Designing a minibinder against cytochrome c6

A lone arginine stood out at the binding site, the only charged side chain in a patch otherwise made of small, polar and hydrophobic residues. It belonged to our target, the chloroplast cytochrome c6 of Chlamydomonas reinhardtii.

The target had this sequence: ADLALGAQVFNGNCAACHMGGRNSVMPEKTLDKAALEQYLDGGFKVESIIYQVENGKGAMPAWADRLSEEEIQAVAEYVFKQATDAAWKY

The starting design, a minibinder of 92 residues, had this one: SEKFRVRILGMTKNALGVEVYDEKNRRFVIMFFLNKDGSVEDAQITRMDPDEPSRKISKSDLKGLSFEGLSEEEIIEKIRKFLEKIEDEYLR

Co-folded model of the target and the binder:
Amino acid sequence: ADLALGAQVFNGNCAACHMGGRNSVMPEKTLDKAALEQYLDGGFKVESIIYQVENGKGAMPAWADRLSEEEIQAVAEYVFKQATDAAWKY
Amino acid sequence: SEKFRVRILGMTKNALGVEVYDEKNRRFVIMFFLNKDGSVEDAQITRMDPDEPSRKISKSDLKGLSFEGLSEEEIIEKIRKFLEKIEDEYLR
């Protein structure tokens, strides 16, 4: 996993709404493991994160045409690791 | 009183998210995708209640829009003016 790339992609893009693993649009739908288990279609898996980043959901944009497949893979793995390790800083 | 209540949800080098309430207290979210110079490359708008699909804001409506060098207050005011320009098409 290219976690440095994932962090870069996250901080340059996703953090517009997901700073610190939070969610400024729907505050209950954070990127914590418990929230991802509860709210992410497909459950807490890298593959499910990839799907939502690619396709968007509601106000979350689809990123498939804006980020490369490598970038989407990397950011999904970064989010998964941050949630797994409880590493989001609130 | 302001026609649109605008709040910045967050800003990164590549994206700006804003929340908008109109006079009918309807909530919208706009995502602006930014070029490296701070000009707007693309944007989408989503009405939040009820669940509606995001709508792309046309390139012609975005032409010339930039947030480069602006304070948060200046960004908010620029967005208010932008919303007045586009409301008939996107905020029905």
């Amino acid at each position: 996993a290219d976690l440095a790339l994932g962090a870069q992609v996250f901080n340059g893009n996703c953090a517009a709404c997901h700073m610190g693993g939070r969610n400024s649009v729907m505050p209950e739908k954070t990127l914590d493991k418990a929230a991802l288990e509860q709210y992410l279609d497909g459950g807490f898996k890298v593959e499910s994160i990839i799907y939502q980043v690619e396709n968007g959901k509601g106000a979350m944009p689809a990123w498939a045409d804006r980020l490369s497949e490598e970038e989407i893979q990397a950011v999904a793995e970064y989010v998964f690791k941050q949630a797994t390790d409880a590493a989001w800083k609130y | 009183s302001e026609k649109f209540r605008v709040r910045i949800l967050g800003m990164t080098k590549n994206a700006l998210g804003v929340e908008v309430y109109d006079e009918k207290n309807r909530r919208f979210v706009i995502m602006f995708f930014l070029n490296k110079d701070g000009s707007v490359e693309d944007a989408q708008i989503t009405r939040m209640d009820p669940d509606e699909p995001s709508r792309k804001i046309s390139k012609s409506d975005l032409k010339g829009l930039s947030f480069e060098g602006l304070s948060e207050e200046e960004i908010i005011e620029k967005i208010r003016k932008f919303l007045e320009k586009i409301e008939d098409e996107y905020l029905r």

Every complex here was modelled, and every binding outcome was predicted from those models rather than measured. Each variant was made from the best design so far, which I will call the reference, and compared with it.

We begin with M31I, on the binder's third strand, where methionine lay against target C17 and P61. The predicted effect on binding was neutral, and the starting design remained the reference. Isoleucine kept P61 but lost C17, while binder M48 picked up target M26, so the changes may have offset one another.

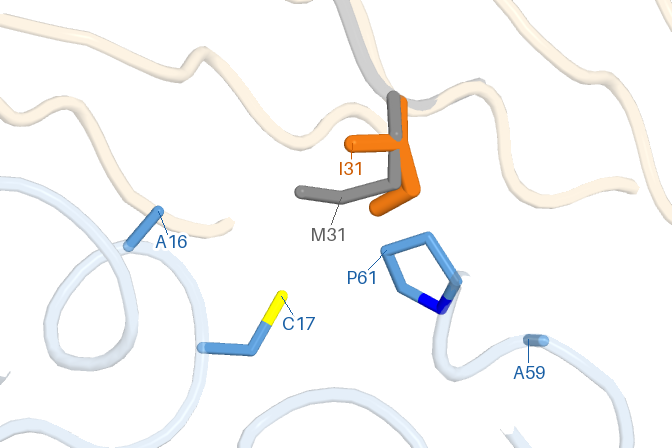
M31I near target A16, C17, A59 and P61, with the old side chain in gray, the new one in orange and target residues in blue. Only one of the repeated predictions is pictured each time, with dashes for its possible hydrogen bonds; the description keeps to bonds found in a majority of the models.

R7W replaced an arginine on the first strand that only grazed target S24. Carrying it, the modelled complex appeared about as stable as the reference, and the mutation was set aside. Tryptophan found no lasting contact, so its large ring apparently had little to offer there. Elsewhere, binder M31 left target C17, and binder D42 lost its salt bridge to target R66.

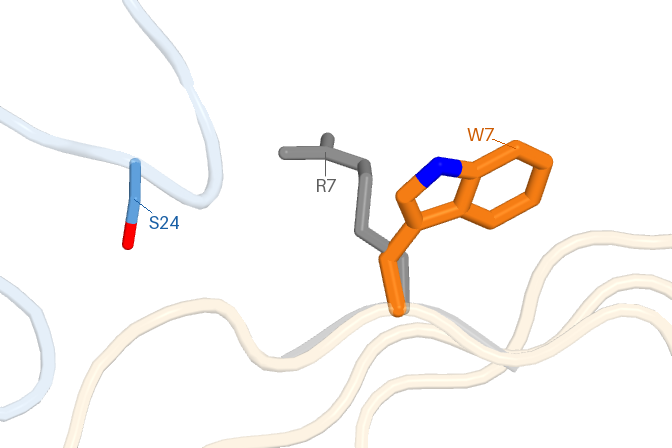
R7W beside target S24.

Consider V29I, on the third strand, where valine rested on target V25 and A59. Relative to the reference, predicted affinity was slightly raised, and this variant became the new reference. Isoleucine met the same partners, and its extra carbon perhaps filled the hydrophobic space between them a little better. There were side effects: binder N14 and M31 eased away from target G12 and C17, respectively, and binder K56 came near the similarly positive target R66.

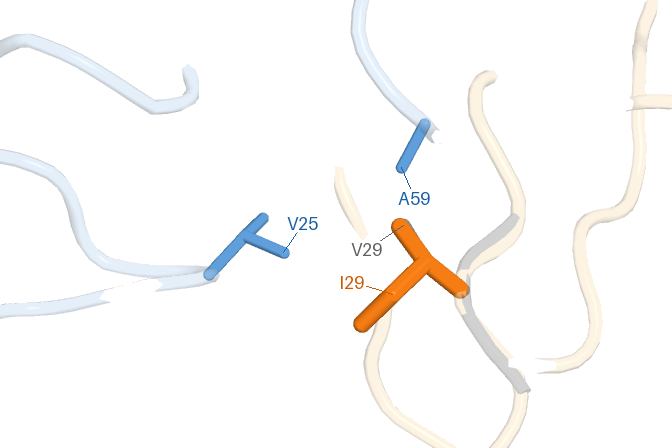
V29I with target V25 and A59.

M31I was then tried with I29 in place, where the methionine touched only target P61. Its computed effect on binding was neutral, so it was not kept. Isoleucine held that same contact, suggesting that either hydrophobic side chain could cover the proline ring. A salt bridge also appeared between binder E41 and target R66, without evident benefit.

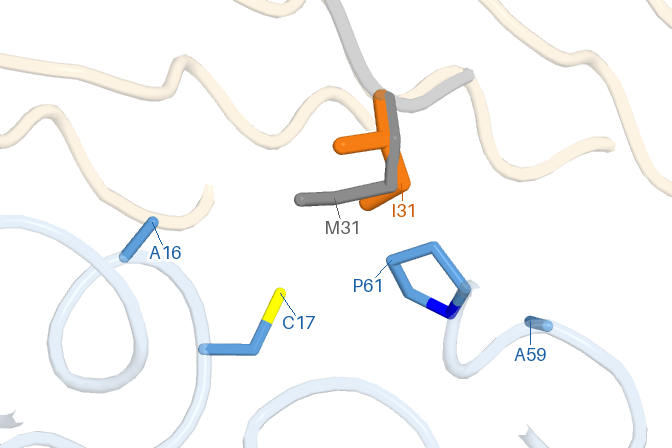
M31I with target A16, C17, A59 and P61.

G10D put a side chain on a loop glycine whose backbone was hydrogen bonded to that of target A16. With it, the predicted complex looked about as stable as the reference, which stayed unchanged. Aspartate preserved the bond and leaned on A16, while binder M48 lost target A59. The position evidently had room for a side chain, though this one brought no net gain.

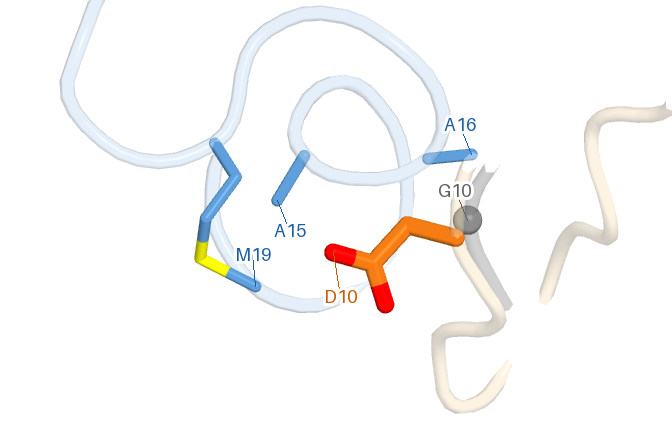
G10D near target A15, A16 and M19.

Now take D42Q and K56Q together. Binder D42, on the fourth strand, formed a salt bridge with target R66, while K56, in a loop, held a positive charge near that arginine. Predicted affinity was lowered, and the pair was dropped. Q42 hydrogen bonded to R66, and Q56 made no persistent contact. Trading a charge pair for a neutral bond may have cost more than relieving the repulsion returned, even with binder E41 now bridging to R66, but neither mutation was tested alone.

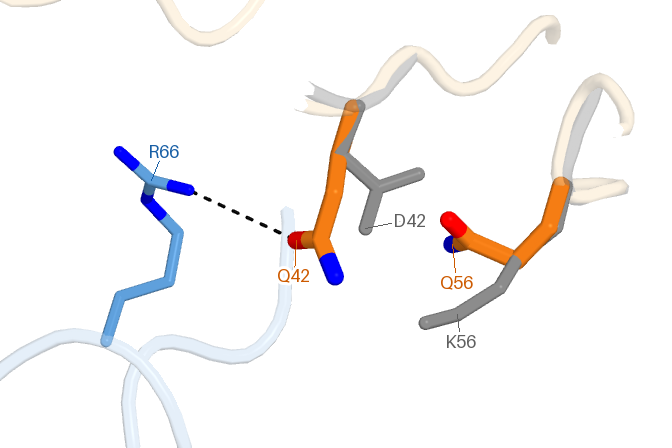
D42Q and K56Q with target R66.

T12Y changed a loop threonine that nestled among target N11, G12, A15 and A16 and hydrogen bonded to the G12 backbone. The predicted effect on binding was strongly negative, and threonine stayed. Tyrosine bonded instead to the backbone of target A15 and lay against A15, A16 and M19. Hydrogen bonds from binder N14 to target N13 and from binder S54 to target G58 disappeared. The ring was probably too large for so close an approach to the helix, disturbing the fit well beyond its own position.

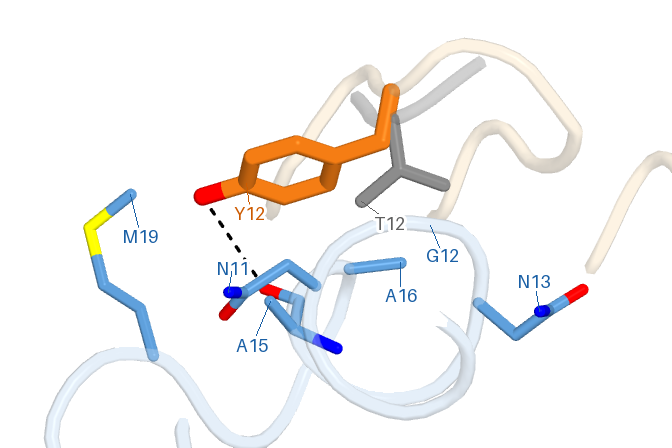
T12Y among target N11, G12, N13, A15, A16 and M19.

G10S returned to the glycine that shared a backbone hydrogen bond with target A16. Carrying serine, the modelled complex appeared less stable than the reference, so glycine was retained. Yet serine kept that bond, touched A16 and added a hydrogen bond to the backbone of target A15. These contacts did not explain the loss, and since the larger aspartate had been tolerated, size alone could not either.

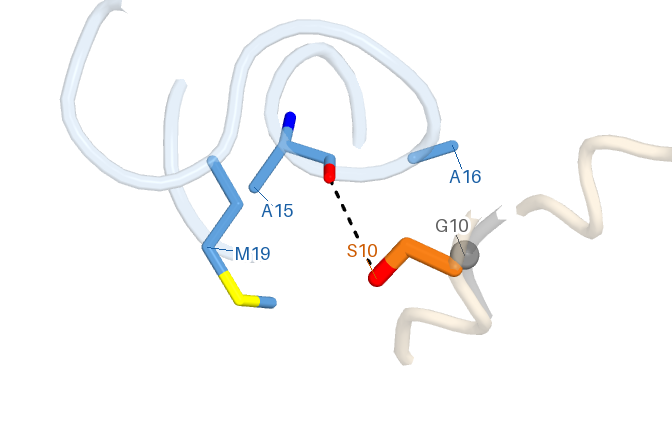
G10S near target A15, A16 and M19.

Consider A15V, on the binder's second strand, where alanine only brushed target G12, N13 and A16. Predicted affinity was raised, and the variant took over as the reference, now carrying I29 and V15. Valine settled against target N13 and A16, binder M31 regained target C17, and binder K56 no longer sat close to target R66. The added methyl groups likely closed a gap against the helix, and valine's branched shape is also well suited to a strand.

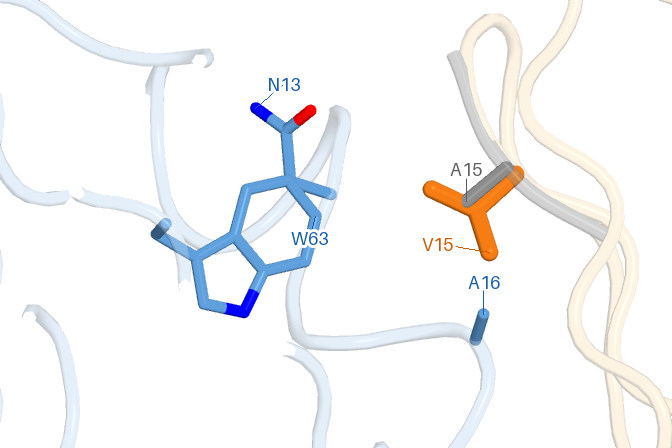
Binder mutation A15V with target N13, A16 and W63.

R27Y replaced a third-strand arginine that hydrogen bonded to the backbone of target V25. The computed effect on binding was strongly negative, and the reference stood. Tyrosine merely skimmed V25, and the backbone bond between binder G10 and target A16 was lost, although binder L9 gained one to target S24. Arginine's long, flexible arm presumably delivered a hydrogen bond donor to a spot that the rigid ring could not.

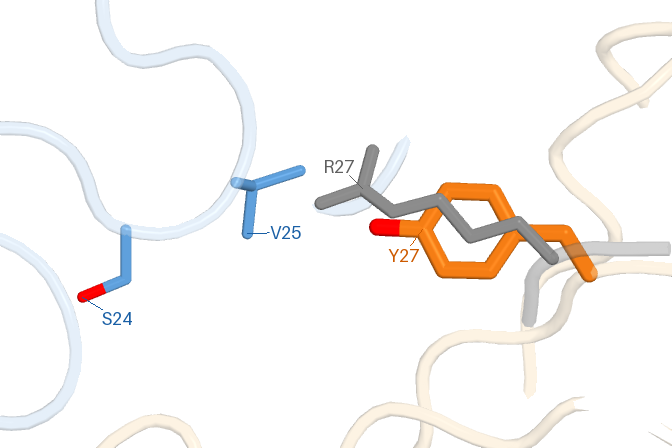
R27Y beside target S24 and V25.

E72D shortened an acidic side chain on the binder's first helix that had no regular contact with the target. With this mutation, the modelled complex seemed about as stable as the reference, and it was not adopted. Aspartate also stayed clear of the target, as one might expect of a conservative change away from the interface.

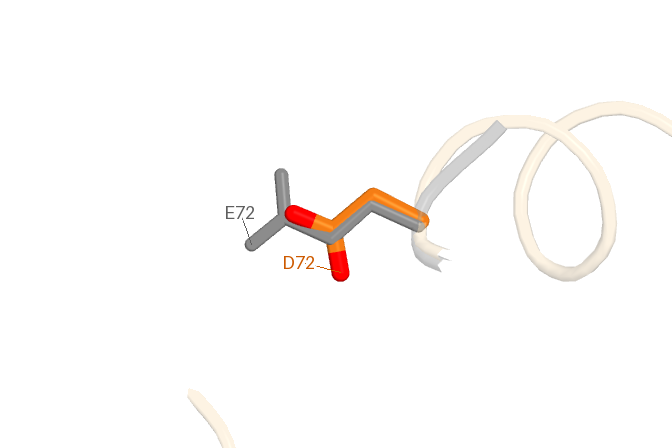
E72D, with no target residue near enough to be drawn.

Take L9M, in a loop where leucine rested on target S24. Predicted affinity was neither raised nor lowered to any clear degree, and leucine remained. Methionine reached target V25 as well as S24, but binder K56 again approached target R66. Either nonpolar side chain seemed adequate here, and methionine's extra reach may have been balanced by the cost of ordering a more flexible chain.

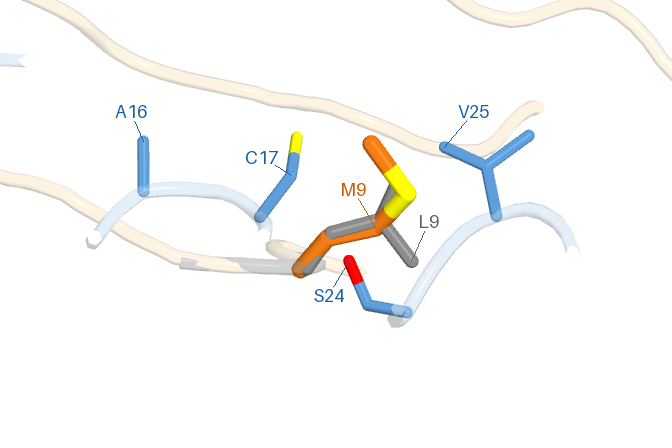
L9M with target A16, C17, S24 and V25.

Q44I and T46V came together on the fourth strand. The glutamine hydrogen bonded to the backbone of target A59 and touched P61, while the threonine sat against A59. Their predicted effect on binding was strongly negative, and neither was kept. I44 still touched P61 and V46 still touched A59, but the hydrogen bond was gone. Binder G10, I29 and M31 also lost their contacts with target A16, A59 and C17, respectively. Leaving a backbone polar group without its partner was a plausible cause, though the two mutations were never separated.

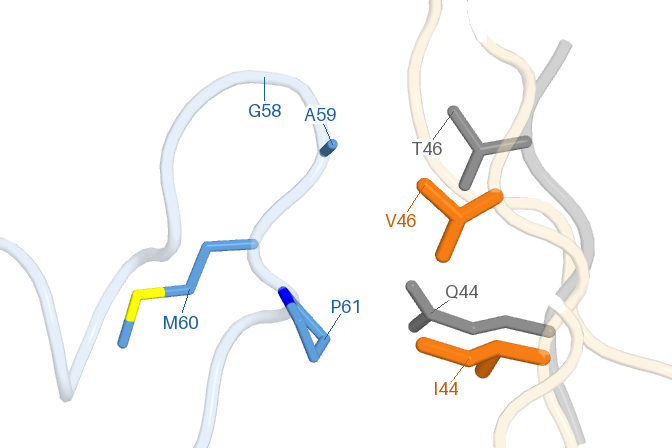
Q44I and T46V along target G58, A59, M60 and P61.

M11Y was combined with R27Y, changing a loop methionine that scarcely reached target A16 and the arginine bonded to the backbone of target V25. Carrying both, the modelled complex appeared far less stable than the reference, and both were discarded. Each tyrosine made only glancing contact, and the bond to V25 vanished again. R27Y had caused a large predicted loss alone, so it could account for this one, leaving the effect of M11Y unknown.

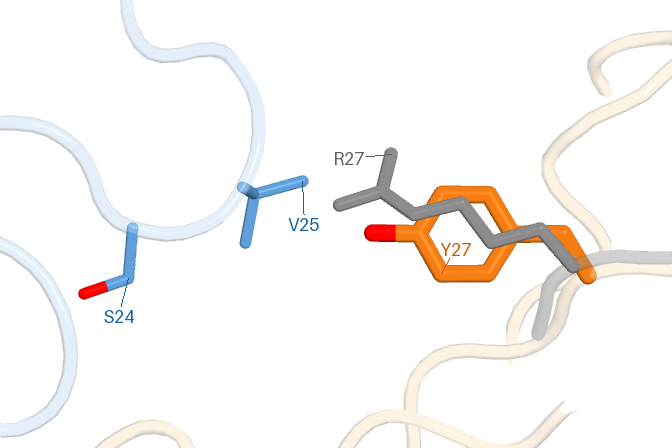
R27Y with target S24 and V25.

Consider G17P together with M31I. The glycine, on the binder's second strand, had no settled target contact, while the methionine lay against target C17 and P61. Relative to the reference, predicted affinity was raised, and both mutations were carried forward. Proline pressed against target A16 and C17, while isoleucine kept only P61. Binder L9 gained a backbone hydrogen bond to target S24 and binder M48 reached target M26, but the backbone-to-backbone bonds from binder G10 and N14 to target A16 and G12 were lost. The proline ring may have filled space that glycine left empty. M31I had been neutral in earlier designs, but G17P was never tried alone, so the credit belonged to the pair.

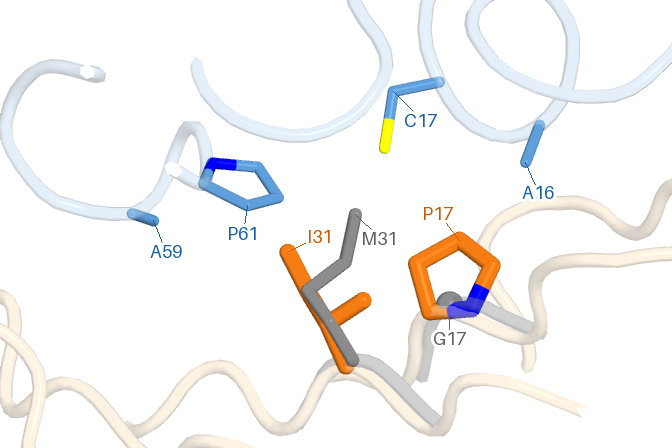
G17P and M31I with target A16, C17, A59 and P61.

L9Q changed the loop leucine, which now both leaned on target S24 and hydrogen bonded to it through the binder backbone. The predicted effect on binding was negative, so leucine stayed. Glutamine kept that bond and added one to the S24 backbone, but gave up the close side-chain contact. Since methionine had been tolerated, nonpolar contact probably mattered more here than a hydrogen bond for which water could compete.

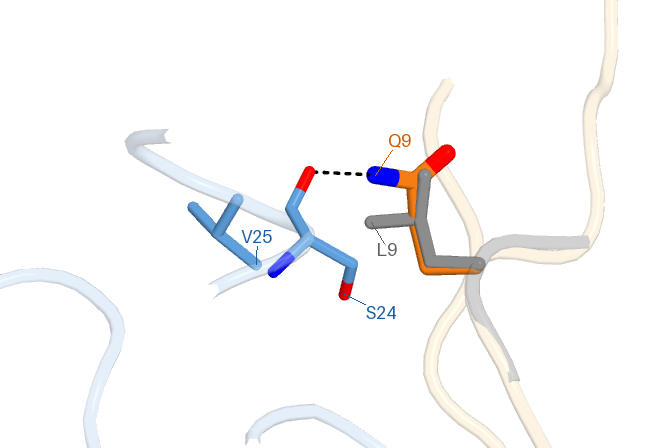
L9Q beside target S24 and V25.

F28W enlarged a third-strand phenylalanine that did not consistently touch the target. Carrying it, the computed complex appeared about as stable as the reference, which was retained. Tryptophan found no partner either, and binder K56 drifted near target R66. Side chains alternate faces along a strand, so this one, between binder R27 and I29, probably pointed away from the target.

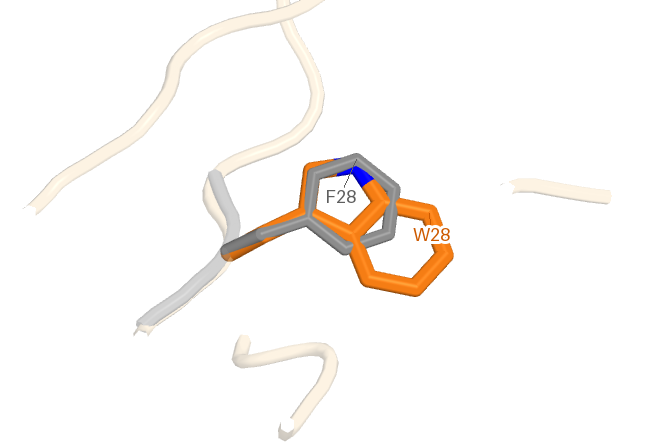
F28W, with no target residue close enough to show.

The best design overall therefore carried A15V, G17P, V29I and M31I. It was predicted to bind far better than the starting design, and its interface was modelled with confidence.

Its sequence was: SEKFRVRILGMTKNVLPVEVYDEKNRRFIIIFFLNKDGSVEDAQITRMDPDEPSRKISKSDLKGLSFEGLSEEEIIEKIRKFLEKIEDEYLR

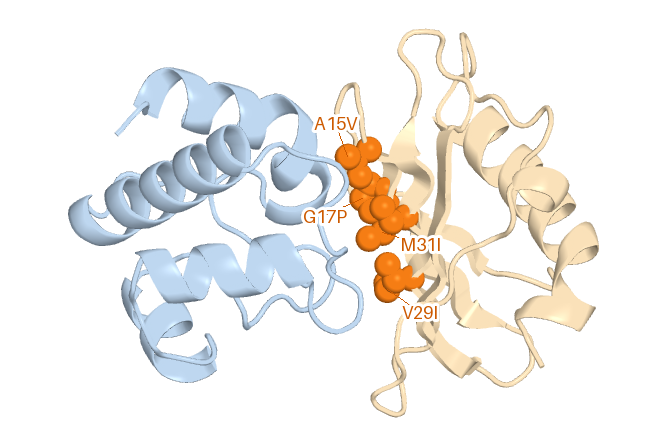
The whole final complex, with the target in pale blue, the binder in pale orange and side chains that differ from the start as orange spheres.

So what did this target want from a binder? The predictions favored compact hydrophobic side chains on the binder's strands: V15 against target N13 and A16, I29 against target V25 and A59, and the pair of P17 and I31 covering target A16, C17 and P61. At binder position 9, leucine or methionine suited target S24. Binder F33, lying on target P61, W63 and R66, and binder M48, on target M26 and A59, extended this surface, though neither was varied.

Around it, the predictions favored keeping polar side chains with specific partners: a small T12 at the backbone of target G12, a long R27 at that of target V25, and Q44 at that of target A59, with binder T46 alongside. They also favored an acidic D42 facing target R66, although the evidence for binder positions 42, 44 and 46 came from paired mutations. Binder N14 and S54, also never varied, supplied further hydrogen bonds.

The changes to avoid, by these predictions, were tyrosine at binder positions 12 and 27, serine at 10, glutamine at 9, and making 44 and 46 both hydrophobic. Changes outside the interface brought nothing, and an added hydrogen bond was no guarantee of improvement. The predicted gains came from modest nonpolar changes that left the existing side-chain hydrogen bonds and salt bridge in place.